A minibinder against an archaeal oxidoreductase domain

The target is a protein from a Candidatus Bathyarchaeota archaeon that contains a pyruvate/ketoisovalerate oxidoreductase catalytic domain. The site combines an exposed strand edge with neighbouring helices and loops, and the binder has 72 residues. All structures and effects described here are computed, and none has been confirmed by experiment.

Target sequence: MSSGTRVEIRVAGFGGQGVITAGYVLANAAAIYGGLHGLMTQSYGPEARGGACKADIIVSGDPIDYPKASCVDFLVALSLDAYTTFRASVRPGGAVIYEESLVDIPDREKTPGIRYYPVPALGAAQELGNPLAANMVMLGAVQALTGAVSPEALKGAVSDRFPKFKDLNLRAVDKGVELARRFL

Starting binder: EVLLRISGNVDAKEFPDAKIIIEVIPWTEKERKAAPQPGLFYRVRIVERDGNRYIFIFFTLQDLLNFLRSLQ

Initially, the binder's fourth strand pairs with the target backbone at Met40, Gln42 and Tyr44. Each new design is made from the incumbent, the best design so far, and compared with it.

The first substitution is T28K, in a binder loop where threonine only grazes target Asp160. What it does to predicted binding is strengthen it, and this design becomes the incumbent. Lysine also merely grazes Asp160, while several nearby contacts rearrange. Its positive charge may suit the acidic neighbour, but no salt bridge appears to explain the gain.

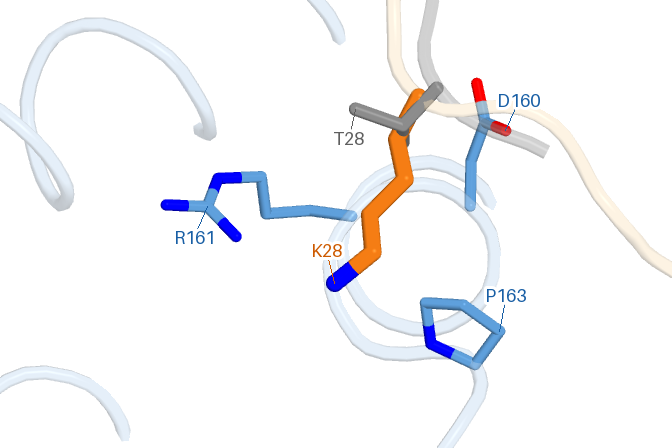
T28K near target Asp160, Arg161 and Pro163, with the old binder laid onto the new pose, the old side chain gray, the new one orange and target residues blue. Dashes in these pictures mark polar contacts in a single prediction; the text counts only contacts that most of the models share.

The binder is next altered by R53K and F67R. Its Arg53 pairs with and rests against target Tyr44, and its Phe67 lies on target Pro67. The modelled grip loosens, and the incumbent stays. The variant cannot be placed reliably. Trading an aromatic ring for a charge beside proline is a plausible cost, though either substitution could be responsible.

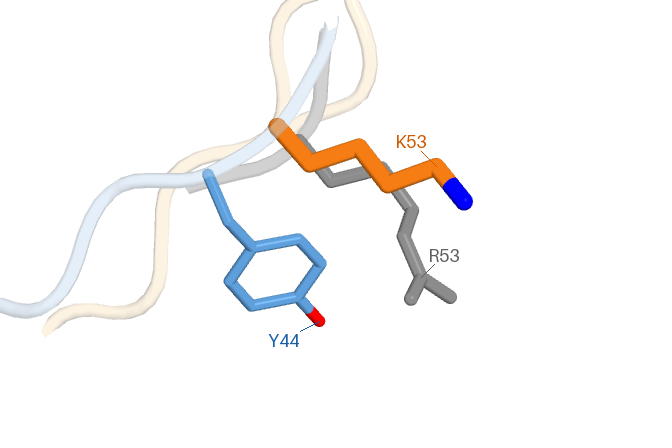
R53K beside target Tyr44.

F59Q and D63N come together. Binder Phe59 nestles among Tyr24, Ala27, Asn28, Ala31 and Ile32 of a target helix, while binder Asp63 hydrogen-bonds to target His37. With these substitutions, the binder is predicted to grip far worse, and both are dropped. Its position becomes uncertain. Glutamine probably suits the largely nonpolar patch poorly, and losing the aspartate's charge may add to the damage.

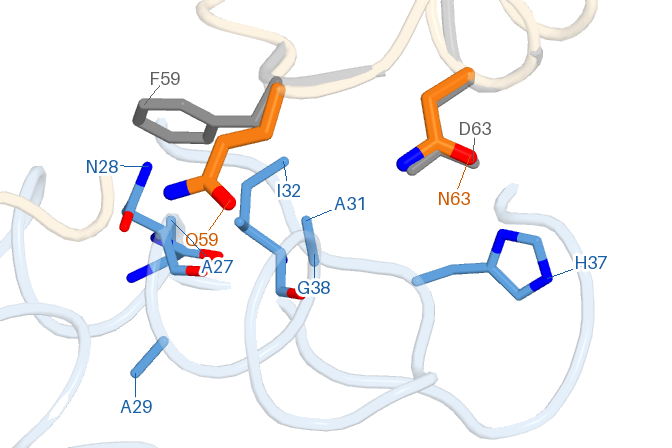
F59Q and D63N laid onto the earlier design's pose, near target Ala27, Asn28, Ala31, Ile32 and His37.

Another design combines I57T and T60R. The binder's Ile57 pairs with target Met40 and touches Tyr24, whereas its Thr60 hardly reaches target Ala31 and Ile32. The computed effect, judged against the incumbent, is an improvement, and both are kept. Thr57 preserves the strand pairing. Arg60 lies against target His37 and hydrogen-bonds to the backbone of Ala31 and Leu36. That added reach may help, although the two substitutions are not separated.

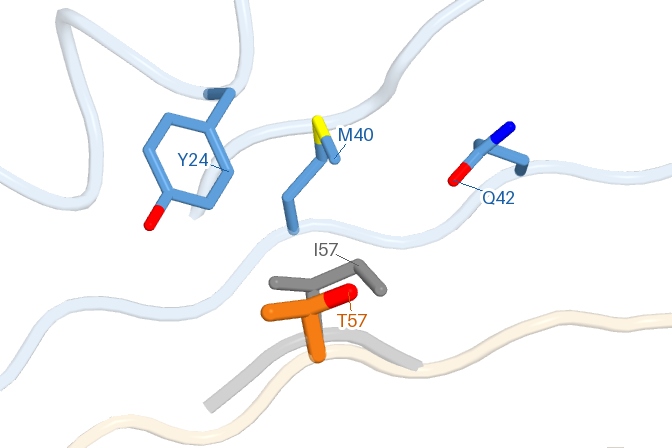
I57T among target Tyr24, Met40 and Gln42.

V47T changes a binder strand residue with no lasting target contact, and D63H replaces the aspartate that hydrogen-bonds to target His37 and the Ile64 backbone. The pair leaves predicted binding about the same and is not adopted. The pose shifts: binder His63 keeps a bond to His37 but not to Ile64, and binder Glu48 gains a salt bridge to target Lys68. Gains and losses may roughly cancel.

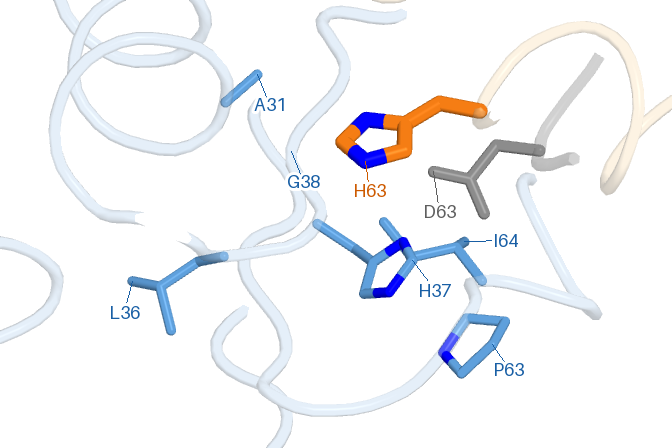
D63H near target Ala31, His37, Pro63 and Ile64.

K30P and Q62M alter two binder helices, where Lys30 touches target Pro163 and Gln62 touches target Pro63. What they do to modelled binding is weaken it, so neither is retained. Neither new residue holds a contact with the target, and binder Asn66 loses its hydrogen bond to the target's Ile64 backbone. Proline, lacking an amide hydrogen, may also unsettle its helix.

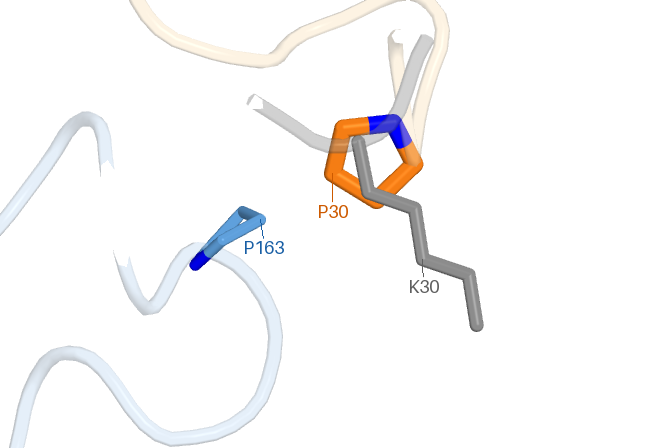
K30P near target Pro163, with the old binder laid onto the new pose.

The binder is then altered by E31D, A34K and T57Y. Its Glu31 brushes target Tyr24, Tyr33 and Asp160, its Ala34 rests on Tyr33, and its Thr57 pairs with Met40. The predicted grip is greatly loosened, and the incumbent stands. Binder Lys34 forms a salt bridge with Asp160, but binder Asp31 sits near that same negative charge. Tyr57 keeps the pairing without gaining partners. Repulsion or the added bulk could outweigh the salt bridge.

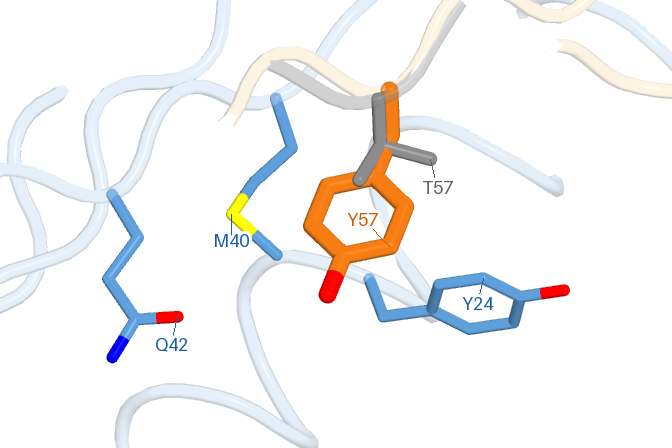
T57Y among target Tyr24, Met40 and Gln42.

F59M and R60D replace the binder's ring on the target helix and the arginine bonded to the backbone of target Ala31 and Leu36. With them, the binder is expected to grip far worse, and the design is discarded. No dependable pose emerges. Methionine lacks the ring's flat surface, and aspartate cannot donate hydrogen bonds to backbone carbonyls, so both may contribute.

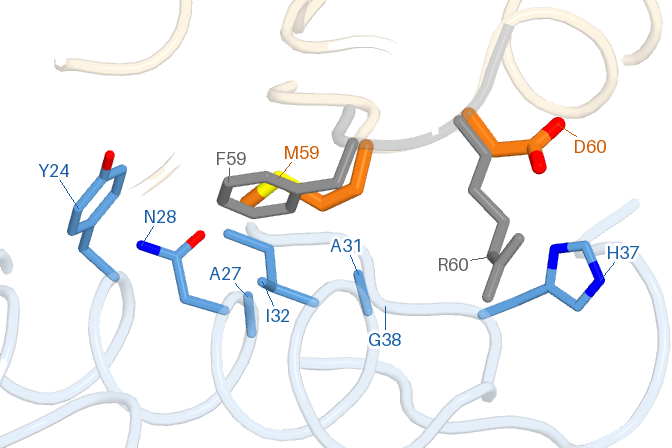
F59M and R60D near target Tyr24, Ala27, Ala31, Ile32 and His37.

Y54W is made alone, on the binder's pairing strand, where tyrosine contacts target Ser43 and hydrogen-bonds to target Glu47. The predicted effect is an improvement, giving a new incumbent. Tryptophan gives up the hydrogen bond but spreads across target Thr41, Ser43 and Lys68. Broader coverage seems to be worth more here than the hydroxyl's polar contact.

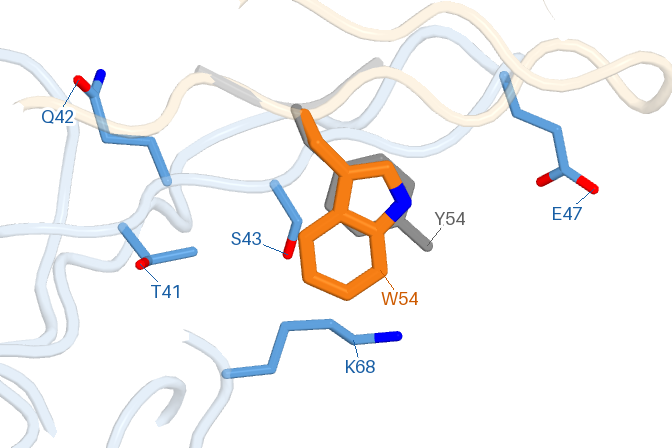
Y54W with target Thr41, Ser43, Glu47 and Lys68.

E14D shortens a binder loop residue that hydrogen-bonds to target Tyr66 and forms a salt bridge with target Lys68. It has no clear effect on computed binding, and glutamate stays. Aspartate keeps only the Tyr66 bond, suggesting that the salt bridge contributes little, as is common where water competes for the charges.

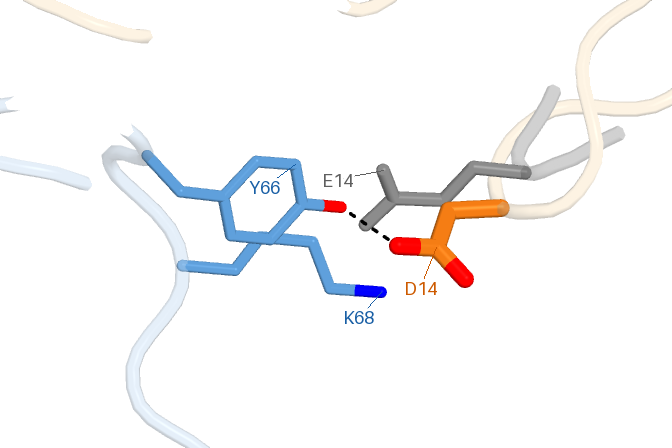
E14D beside target Tyr66 and Lys68.

F58K and D63P replace binder Phe58, which lies against target Leu39 and Pro67, and binder Asp63, with its bonds to target His37 and Ile64. What they do to predicted binding is weaken it severely, and both are rejected. The complex has no well-defined arrangement. Lysine would bring charge onto a hydrophobic surface, while proline would remove the side-chain hydrogen bonds and could distort the binder's helix.

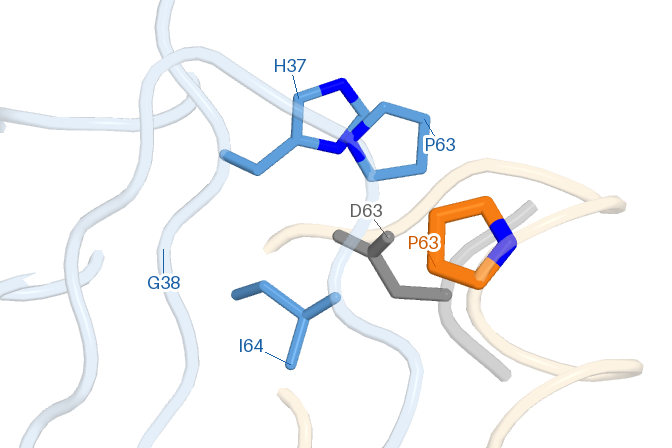
D63P laid onto the earlier design's pose, near target His37, Pro63 and Ile64.

The binder is altered by F41W and F59V. Its Phe41 scarcely meets target Tyr24, while its Phe59 covers the helical patch running from there to Ile32. The modelled grip becomes much looser, and the incumbent is unchanged. Again the binder cannot be positioned with confidence. Valine may be too small to cover the patch.

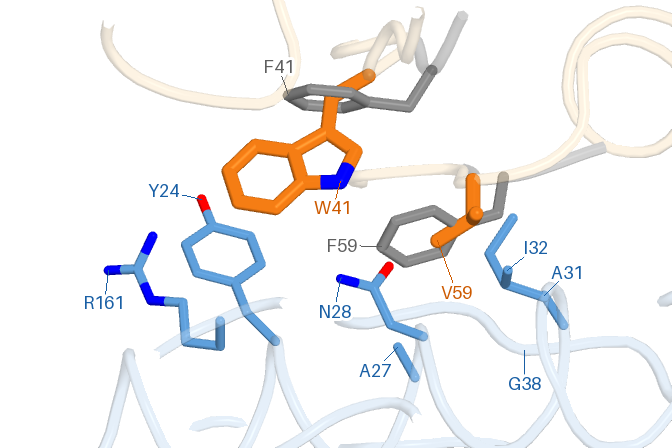
F59V and F41W near target Tyr24, Ala27, Asn28, Ala31 and Ile32.

F41W is now paired with R60I, changing the binder ring that skims target Tyr24 and the arginine bonded to the target backbone. With these, the binder is predicted to grip better, and both are carried forward. Trp41 has no persistent target contact, and Ile60 rests on target Ala31 and His37 without hydrogen bonds. Nonpolar packing may serve in their place, or tryptophan may act within the binder. Since Trp41 is tolerated here, F59V is the likelier cause of the preceding loss.

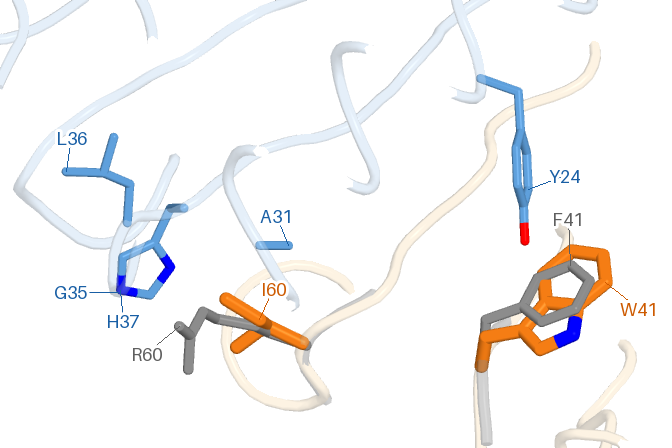
R60I and F41W near target Tyr24, Ala31, Leu36 and His37.

E14D is tried on this new incumbent, where the binder's glutamate forms a salt bridge with target Lys68. The computed effect is about neutral, and it is not kept. Aspartate hydrogen-bonds to target Tyr66 instead, apparently an even exchange.

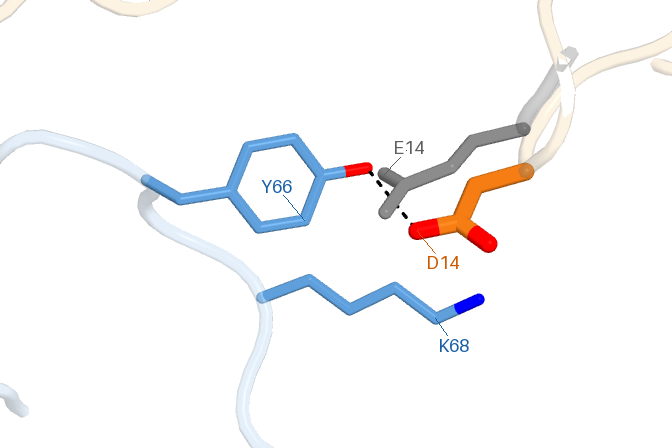
E14D with target Tyr66 and Lys68.

Q37Y changes a binder loop residue that makes no sustained contact with the target. It leaves predicted binding essentially unchanged, so glutamine remains. Tyrosine finds no steady partner either, which probably explains why the ring adds nothing.

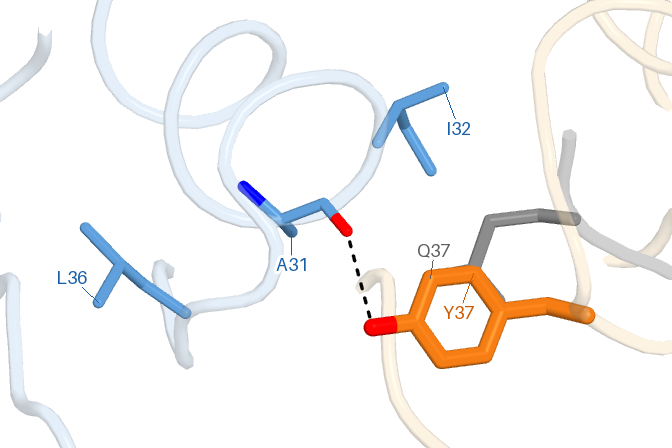
Q37Y with target Ala31, Ile32 and Leu36.

F15L and F56E remove two binder rings: Phe15 lies on target Lys68, and Phe56 on target Thr41, Pro67 and Lys68. What they do to modelled binding is weaken it sharply, and neither is adopted. Leu15 loses touch with the target. Glu56 hydrogen-bonds to Thr41 but leaves Pro67 and Lys68. That bond apparently cannot repay the combined loss of aromatic packing.

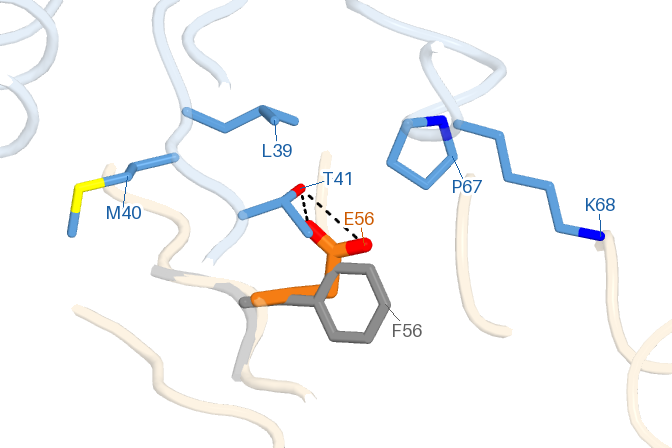
F56E among target Leu39, Thr41, Pro67 and Lys68.

The binder is altered by E14D, W27L and I60R. Its Glu14 forms a salt bridge with target Lys68, its Trp27 touches target Ile32, and its Ile60 lies on target Ala31 and His37. The predicted grip tightens, and all three are kept. Asp14 bonds to Tyr66, Leu27 stays on Ile32, and Arg60 recovers its backbone bonds. Binder Lys30 and Ala35 gain contacts with target Asp160 and Ile32, although binder Lys28 approaches the like-charged target Arg161. As E14D alone is neutral, the gain probably involves the other substitutions. Both arginine and isoleucine thus occur at position 60 in improved designs, and neither is shown to be superior.

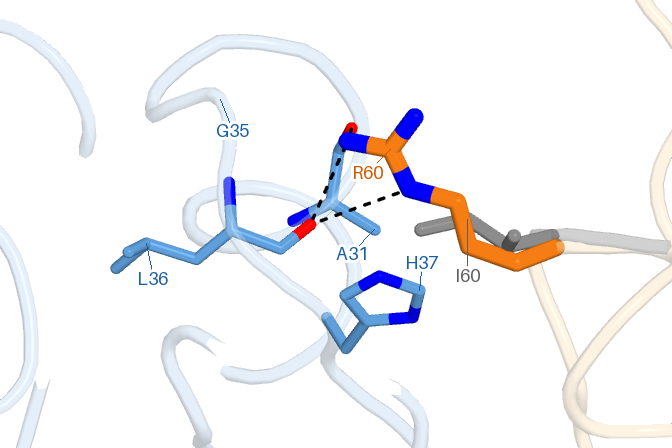
I60R near target Ala31, Leu36 and His37.

This design is the best overall, with a confidently modelled interface and far better predicted binding than the start. It carries E14D, W27L, T28K, F41W, Y54W, I57T and T60R.

Final binder: EVLLRISGNVDAKDFPDAKIIIEVIPLKEKERKAAPQPGLWYRVRIVERDGNRWIFTFFRLQDLLNFLRSLQ

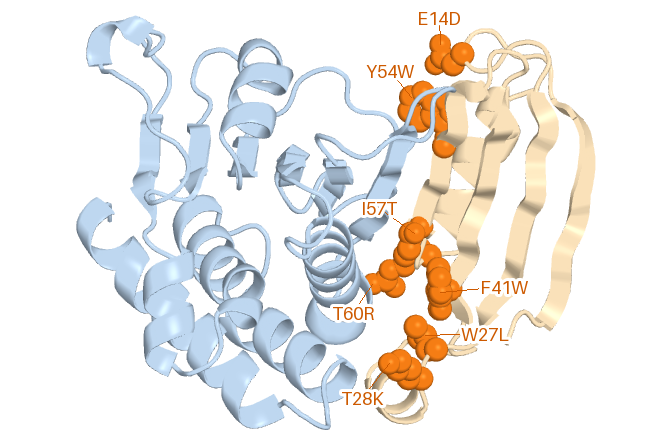
The whole final complex, with the target pale blue, the binder pale orange and side chains that differ from the start as orange spheres.

The predictions favor a binder strand that pairs through positions 53, 55 and 57 with target Tyr44, Gln42 and Met40, supported by aromatic side chains. Tryptophan at binder position 54, spanning target Thr41, Ser43 and Lys68, is the clearest single gain with a structural explanation. Phenylalanine is favored at binder positions 56, 58 and 67 around target Pro67, at 15 against Lys68, and at 59 on the helix from Tyr24 to Ile32, although these rings are only ever replaced alongside other substitutions.

Nearby, the modelled interface accepts threonine or isoleucine at binder position 57, arginine or isoleucine at 60, and a hydrogen-bonding partner for target His37, aspartate or histidine, at 63. Lysine is preferred to threonine at 28, and either acidic residue serves at 14. The predictions discourage designs that exchange the interface rings for smaller, polar or charged residues, put proline in the contacting helices, or crowd target Asp160 with negative charge.